# Antibody changes against a Hyphomicrobiales cation transport regulator

A lone tyrosine was the only aromatic residue in the site on this target, a cation transport regulator from Hyphomicrobiales. It sat near a short loop joining two helices rich in alanines and charged side chains.

Target sequence: MPYPSNADLPPAVRHHLPPRAQDLYREAFNDAWASYAGDERREEIAHRTAWAAVKRYFHKGAAGQWEPNVHESNPAPPGGASI

Starting antibody Fv: VH: QVQLQQSDAELVKPGASVKISCKASGYNFADSALHWAKQKPEQGLEWIGYINIESGKIKYNEKFKGKATLTADKSSSTAYMQLNSLTSEDSAVYFCKRGLERHWGQGTTLTVSS VL: DIQMTQSPASLSVSVGETVTITCRASENVSGLLAWYQQKQGKSPQLLVYAADRLADGVPSRFSGSGSGTQYSLKINSLQSEDFGSYYCQHLVYKPWTFGGGTRLEIK

Co-folded model of the target and the binder:
């Protein structure tokens, strides 16, 4: 099922990701979900895609909090509306 | 059986625009995003963009922003791609596709010739 | 953009041989990779999705494998209908780019 807002995201995502990463997760999930209609693995692939998108721009820090990547050649993480 | 039926081949002059259609059948048109891809002769494939039929959300490959415009008509189960300001670099076969990797239309050949 | 490097660009082989085509991504694509077959004059057809899952109706002589940045399509006991072009595509984040293709020809 697509997520209309960050409040609808799974607890593990809401609890561990900062708001910008939640935006990215939701956008990537919803796009993959729309692309795999009728596939029995739709949800699995959509979650896997969403995490891959987050990991491109964020990493898990030492305290378990997700933080933006700080490499200067990386673009800023995209806003939720522009993926 | 899913079918994506595209409009016929086009031969056009540089600077013109064309609108390629993709009529869907055999599935619920609103349930899947409709994607477009370009294949130049003797080259690989490029993703152009998608339109989410249910929400109307549109995303483009940055390379094709301003070149391509995606629309859809739910009532006729038809998606459209308009290509503007055509040059010889736009000569290619264009495909519509259901989702990122699923069913493909038969392709529409565009030839831009001076 | 994630760049997909596909090799070989072309390959001449006989029916019955085993073929491996590779695809290297410039970044980790986390197994979100598809393989397509395109016969001359036809549209691409999905063979493998999610790196290693066969699409419906695809013969078991096809298999996909790989992780991270390195992926392969293997065709065991090649049949006459398998000649054509093959493409990989990553599906991580837009733009979803394709490999340059592999033309598989009869020796």
């Amino acid at each position: 099922m697509p997520y209309p807002s960050n409040a609808d995201l799974p607890p593990a995502v809401r609890h561990h990701l900062p708001p910008r990463a939640q935006d990215l997760y939701r956008e990537a999930f919803n796009d993959a979900w729309a692309s795999y209609a009728g596939d029995e693995r739709r949800e699995e692939i959509a979650h896997r895609t969403a995490w891959a998108a987050v990991k491109r721009y964020f990493h898990k820090g030492a305290a378990g909090q997700w933080e933006p990547n700080v490499h200067e050649s990386n673009p800023a993480p995209p806003g939720g509306a522009s993926i | 059986q899913v079918q994506l039926q595209q409009s016929d081949a086009e031969l056009v002059k540089p600077g013109a625009s064309v609108k390629i259609s993709c009529k869907a059948s055999g599935y619920n048109f609103a349930d899947s995003a409709l994607h477009w891809a370009k294949q130049k002769p003797e080259q690989g494939l490029e993703w152009i963009g998608y339109i989410n039929i249910e929400s109307g959300k549109i995303k483009y490959n940055e390379k094709f922003k301003g070149k391509a415009t995606l629309t859809a008509d739910k009532s006729s189960s038809t998606a459209y791609m308009q290509l503007n300001s055509l040059t010889s670099e736009d000569s290619a076969v264009y495909f519509c596709k259901r989702g990122l990797e699923r069913h493909w239309g038969q392709g529409t050949t565009l030839t831009v010739s001076s | 953009d994630i760049q997909m490097t596909q090799s070989p660009a072309s390959l001449s082989v006989s029916v019955g041989e085993t073929v491996t085509i590779t695809c290297r991504a410039s970044e980790n694509v986390s197994g979100l990779l598809a393989w397509y077959q395109q016969k001359q004059g036809k549209s691409p057809q999905l063979l493998v999705y999610a790196a290693d899952r066969l699409a419906d109706g695809v013969p078991s002589r096809f298999s996909g494998s790989g992780s991270g940045t390195q992926y392969s399509l293997k065709i065991n006991s090649l049949q006459s209908e398998d000649f054509g072009s093959y493409y990989c595509q990553h599906l991580v984040y837009k733009p979803w780019t394709f490999g340059g293709g592999t033309r598989l020809e009869i020796k």

All structures were computed, as was every judgment of whether a change helped, hurt or preserved binding; nothing was measured. Binder residues are marked heavy or light and numbered sequentially along each chain, not by an antibody scheme.

## Round 1: light Gly31→Asp and Leu32→Gln

In CDR-L1, light Gly31 grazed target Arg48, and light Leu32 rested on target Arg48 and Thr49. With aspartate and glutamine introduced, the predicted verdict for binding was impairment, and the starting design remained the running best.

The variant could not be placed reliably on the target. Losing leucine's nonpolar surface may have mattered, but the changes were not separated.

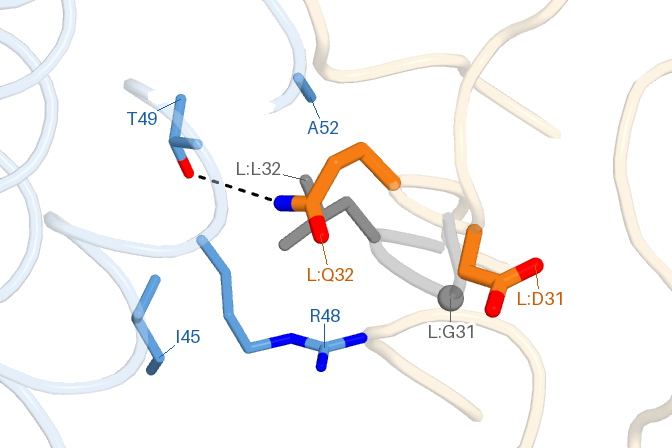
Light Gly31→Asp and Leu32→Gln, with old side chains gray, new ones orange, and target Ile45, Arg48, Thr49 and Ala52 blue. Each close-up shows one of several predicted models, with close polar atoms joined by dashes; some don't hold up in repeat predictions, and the text doesn't count them.

## Round 2: light Leu32→Phe

Light Leu32, lying against target Arg48 and Thr49, was now changed alone. The phenylalanine variant was predicted to bind less avidly than the running best and was dropped.

Again no dependable pose emerged. Phenylalanine is also nonpolar, which suggested that shape mattered here.

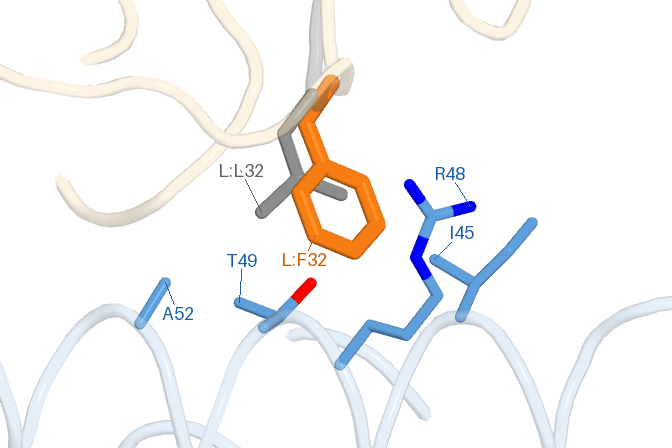
Light Leu32→Phe beside target Ile45, Arg48, Thr49 and Ala52.

## Round 3: light Lys94→Phe

Light Lys94, in CDR-L3, leaned on the target's last residue, Ile83. When the binder took on phenylalanine, its modelled engagement was greatly enhanced, and the change was kept.

The ring lay against target Asp31, in the site's first helix. Heavy Leu100 moved its packing from target Ser35 to Tyr36, the lone tyrosine, and formed a backbone hydrogen bond with Ser35. Heavy Glu101 let go of target Tyr36, while light Tyr49 gained a hydrogen bond to target Asp39. Since aspartate is an unremarkable partner for a phenyl ring, the benefit may have come from this wider resettling.

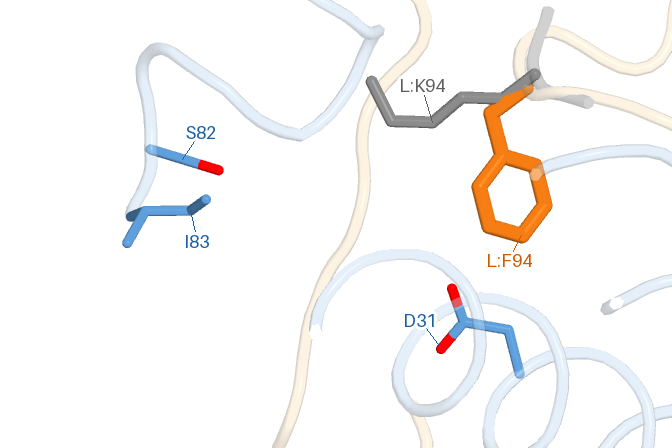
Light Lys94→Phe with target Asp31, Ser82 and Ile83.

## Round 4: heavy Asp31→Lys and light Ser30→His

Heavy Asp31 (CDR-H1) and light Ser30 (CDR-L1) made backbone hydrogen bonds to target Arg42 and Arg48, respectively. Next to the running best, the double variant was predicted to bind better, and both changes were carried forward.

Heavy Lys31 bonded backbone to backbone with target Gly38, and light His30 settled on target Ala52 and Lys55, although both hydrogen bonds gained in round 3 disappeared. Histidine's broader surface or the removal of a negative charge near target Asp39 could have helped; neither was tested alone.

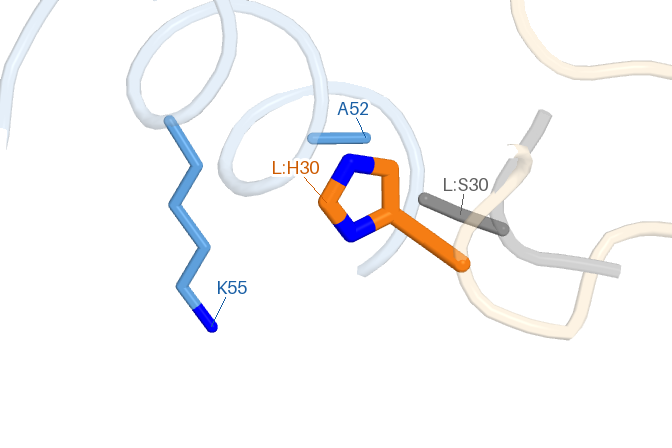
Light Ser30→His with target Ala52 and Lys55.

## Round 5: light Leu32→Phe

Phenylalanine was tried in the updated binder, where light Leu32 still met target Arg48 and Thr49. The computed verdict for binding was impairment, so leucine stayed.

This time the ring could be placed, and it touched the same residues. Its extra bulk found no new partner, and a branched side chain probably fitted this helix face better.

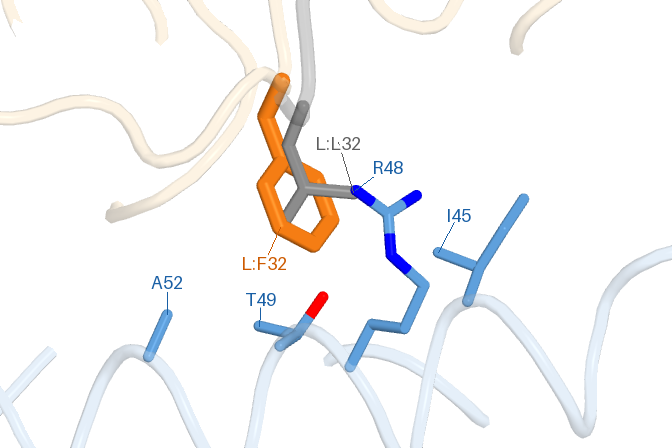
Light Leu32→Phe among target Ile45, Arg48, Thr49 and Ala52.

## Round 6: light Pro95→Tyr and Trp96→Thr

In CDR-L3, light Pro95 had no lasting contact with the target, whereas light Trp96 pressed on target Tyr36. The variant with both changes was expected to bind far less avidly than the running best and was discarded.

Neither new residue engaged the target consistently. Threonine was probably too small to replace the aromatic packing, and removing proline may also have loosened the loop.

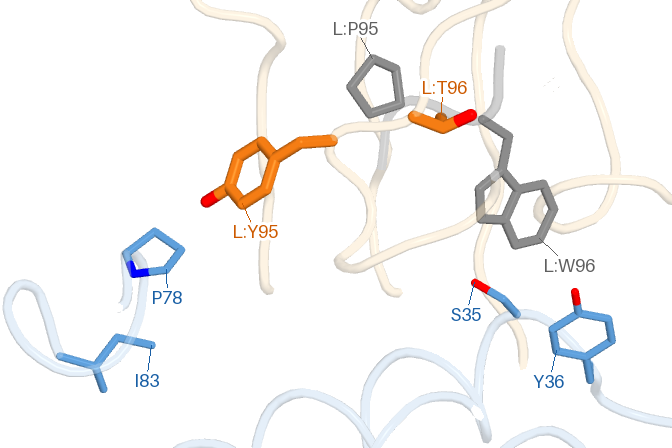
Light Pro95→Tyr and Trp96→Thr with target Ser35, Tyr36, Pro78 and Ile83.

## Round 7: heavy Arg98→Ala and light Phe94→Ile

Heavy Arg98, in CDR-H3, brushed target Gly38, and light Phe94 by now only skimmed target Asp31. With alanine and isoleucine in their places, predicted engagement was severely impaired, and neither was kept.

Both positions lost touch with the target, and light Tyr93 came off target Ala53. Such small losses hardly explained the result; either original residue may have supported the shape of its loop.

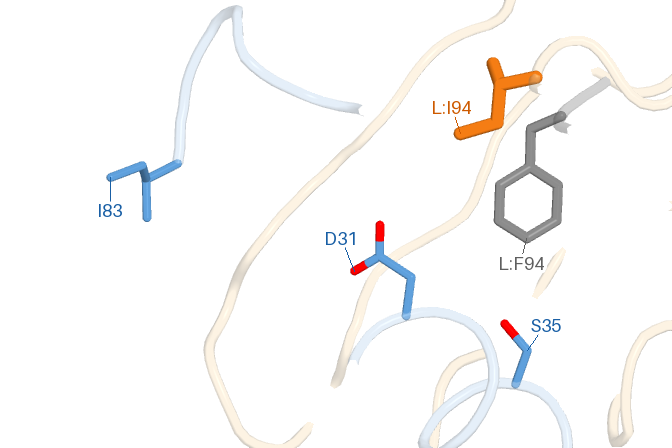
Light Phe94→Ile with target Asp31, Ser35 and Ile83.

## Round 8: heavy Gly99→Val and light Tyr93→Phe

Heavy Gly99 (CDR-H3) scarcely reached target Tyr36. Light Tyr93 (CDR-L3) lay across target Ala52, Ala53 and Arg56 and hydrogen-bonded to the Ala52 backbone. Compared with the running best, the double variant bound better in the model and replaced it.

Heavy Val99 now packed against target Tyr36, while light Phe93 kept the ring contacts without the hydrogen bond. Heavy Arg98 bonded to the target Gly38 backbone, and heavy Leu100 reached target Asp39 and Arg41. Valine plausibly filled space and steadied CDR-H3, though its share of the gain was not isolated.

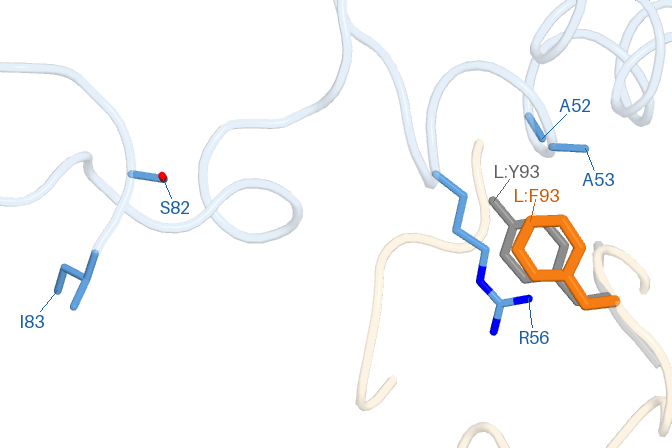
Light Tyr93→Phe with target Ala52, Ala53 and Arg56.

## Round 9: light Leu32→Tyr and Val92→Gln

Light Leu32 sat on target Arg48 and Thr49, and light Val92, in CDR-L3, lightly touched target Thr49 and Ala52. Once both changes were introduced, the predicted verdict was severe impairment, and the running best stood.

Light Tyr32 met target Ile45 and Arg48 but left Thr49, and light Gln92 made only glancing contacts. Light Phe94 gained packing, but heavy Leu100 and light His30 lost interactions. The larger residues may have nudged the binder out of its fit.

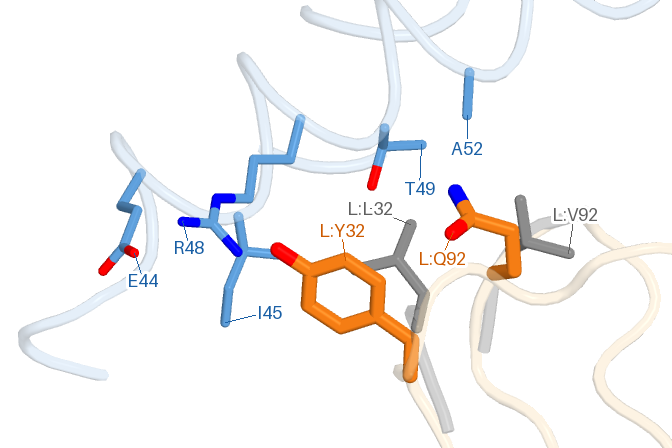
Light Leu32→Tyr and Val92→Gln with target Ile45, Arg48, Thr49 and Ala52.

## Round 10: heavy Ala33→Pro

Heavy Ala33, in CDR-H1, nestled against target Ser35 and Ala37, sharing a backbone hydrogen bond with the latter. When the binder took on proline, its computed engagement was impaired, so alanine was retained.

The pose shifted, placing proline on target Ala34 and Ser35. New contacts included a salt bridge from heavy Lys59 to target Glu27, but heavy His35 lost its hold on target Ser35. Proline has no amide hydrogen to donate, which may explain the lost backbone bond and the shift.

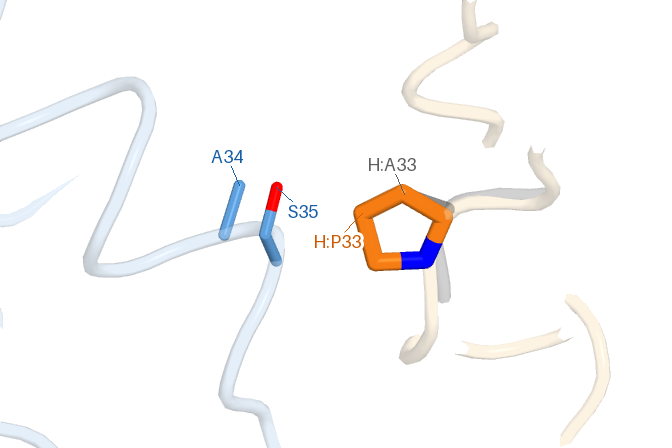
Heavy Ala33→Pro with target Ala34 and Ser35, the old binder laid onto the new pose.

## Round 11: heavy Tyr50→Gly

Heavy Tyr50, in CDR-H2, covered target Ala34 and Ser35. The glycine variant was predicted to bind about as well as the running best and was not adopted.

Glycine made no stable contact, and heavy Lys57 lost its salt bridge to target Asp31 and its packing on Ala34. These interactions apparently contributed little on balance.

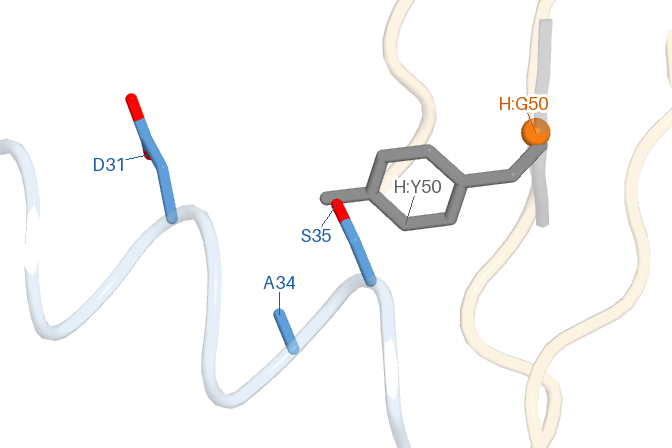
Heavy Tyr50→Gly with target Asp31, Ala34 and Ser35.

## Round 12: light Leu32→Met and Phe93→Trp

Light Leu32 contacted target Arg48 and Thr49, while light Phe93 spanned target Ala52, Ala53 and Arg56. Next to the running best, this variant was modelled as binding worse and was set aside.

Tryptophan kept the same partners, but methionine held only target Arg48. Losing Thr49 fitted a preference for leucine's shape, although a cost from the larger ring could not be excluded.

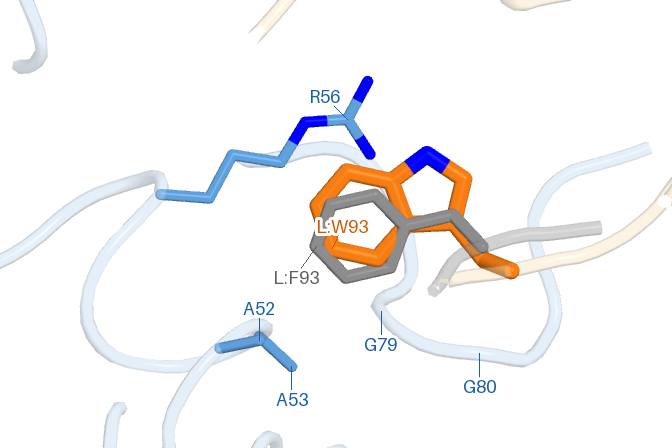
Light Phe93→Trp with target Ala52, Ala53 and Arg56.

## Round 13: light Ala50→Ser

Light Ala50, in CDR-L2, just reached target Arg48. With serine introduced, the predicted verdict for binding was essentially no change, and alanine stayed.

Serine grazed target Ile45 and Arg48. Its hydroxyl found no hydrogen bond to the target, so either small residue seemed to serve.

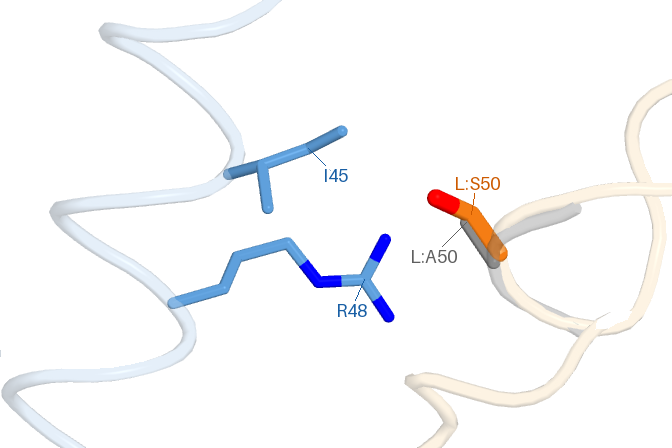
Light Ala50→Ser with target Ile45 and Arg48.

## Round 14: heavy Asn52→Leu and Val99→Trp

Heavy Asn52, in CDR-H2, hydrogen-bonded to the target Ala34 backbone, and heavy Val99 abutted target Tyr36. The double variant was expected to bind far less avidly than the running best and was rejected.

Leucine traded the hydrogen bond for packing, and tryptophan spread over target Tyr36, Asp39 and Ile45. Heavy Tyr50 gained a hydrogen bond to target Ser35, but heavy Ala33 and His35 stopped packing there. The bulky ring may have pried these residues away, though leucine could also have been responsible.

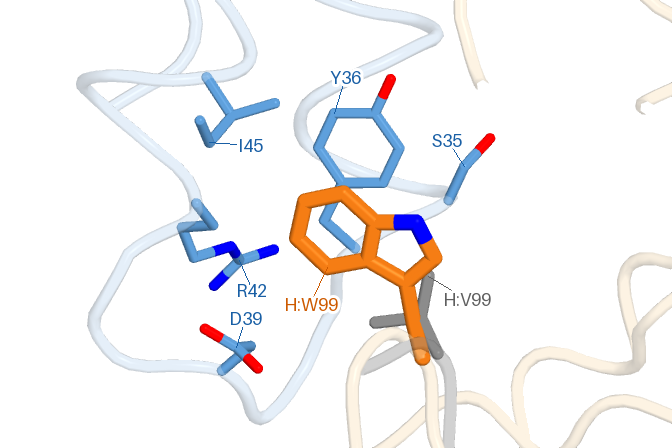
Heavy Val99→Trp with target Ser35, Tyr36, Asp39, Arg42 and Ile45.

## Round 15: heavy Asn52→Asp and Val99→Ile

The same heavy residues, which met the target at the Ala34 backbone and Tyr36, became aspartate and isoleucine. With these in the binder, predicted engagement was preserved, and the running best was unchanged.

Isoleucine stayed on target Tyr36, and aspartate touched target Ala34 without the hydrogen bond. That bond therefore looked dispensable, pointing to side-chain bulk or character as the likelier problem in round 14.

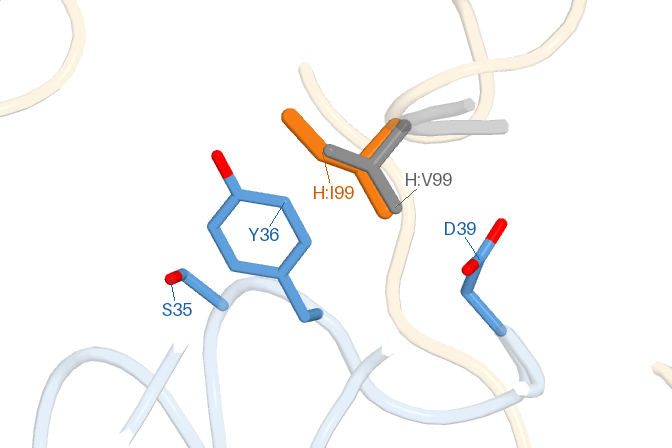
Heavy Val99→Ile with target Ser35, Tyr36 and Asp39.

## Round 16: heavy Lys57→His

Heavy Lys57, in CDR-H2, formed a salt bridge with target Asp31 and rested on target Ala34. Beside the running best, the histidine variant was predicted to bind about equally well, and lysine was left in place.

Histidine only brushed target Ala34. As in round 11, the salt bridge seemed expendable, perhaps because water competed for both charges.

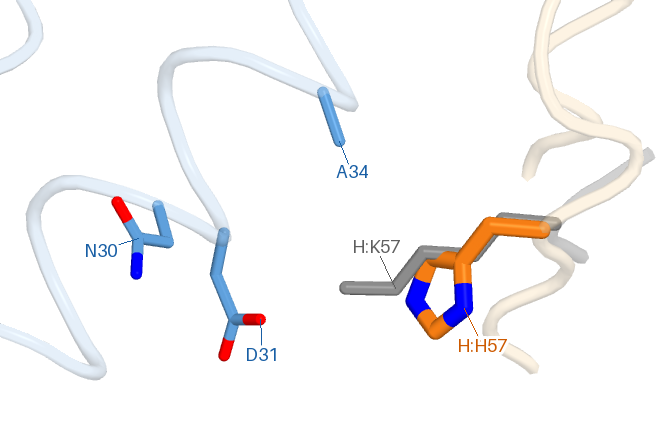
Heavy Lys57→His with target Asn30, Asp31 and Ala34.

## The best design and what the target favored

The overall best came from round 8 and was predicted to bind far better than the start, with a confidently modelled interface. It carried heavy Asp31→Lys and Gly99→Val, and light Ser30→His, Tyr93→Phe and Lys94→Phe.

Final sequence: VH: QVQLQQSDAELVKPGASVKISCKASGYNFAKSALHWAKQKPEQGLEWIGYINIESGKIKYNEKFKGKATLTADKSSSTAYMQLNSLTSEDSAVYFCKRVLERHWGQGTTLTVSS VL: DIQMTQSPASLSVSVGETVTITCRASENVHGLLAWYQQKQGKSPQLLVYAADRLADGVPSRFSGSGSGTQYSLKINSLQSEDFGSYYCQHLVFFPWTFGGGTRLEIK

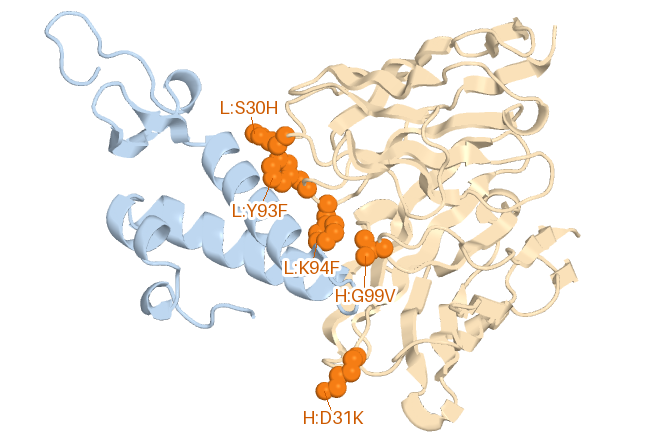
The final complex, with the target pale blue, the binder pale orange and side chains that differ from the start as orange spheres.

The predictions favored nonpolar packing around target Tyr36, supplied by light Trp96, heavy Leu100 and a modest branched residue, valine or isoleucine, at heavy 99. Nearby they favored hydrogen bonds to the target backbone at Ser35, Ala37 and Gly38, from heavy His35, Ala33 and Arg98.

Along the second helix, they favored light Leu32 on target Arg48 and Thr49, with light His30 and Phe93 around target Ala52, though these two rings each arrived with another change. Light Phe94 gave the only gain traced to a single change, despite making little direct contact in the end. Heavy 50 and 57 and light 50 tolerated the replacements tried.

The predictions argued directly against proline at heavy 33 and phenylalanine at light 32. From paired changes, and so less certainly, they also disfavored the other replacements of light Leu32, tryptophan at heavy 99 with leucine at heavy 52, loss of light Pro95 and Trp96, and loss of heavy Arg98 with light Phe94.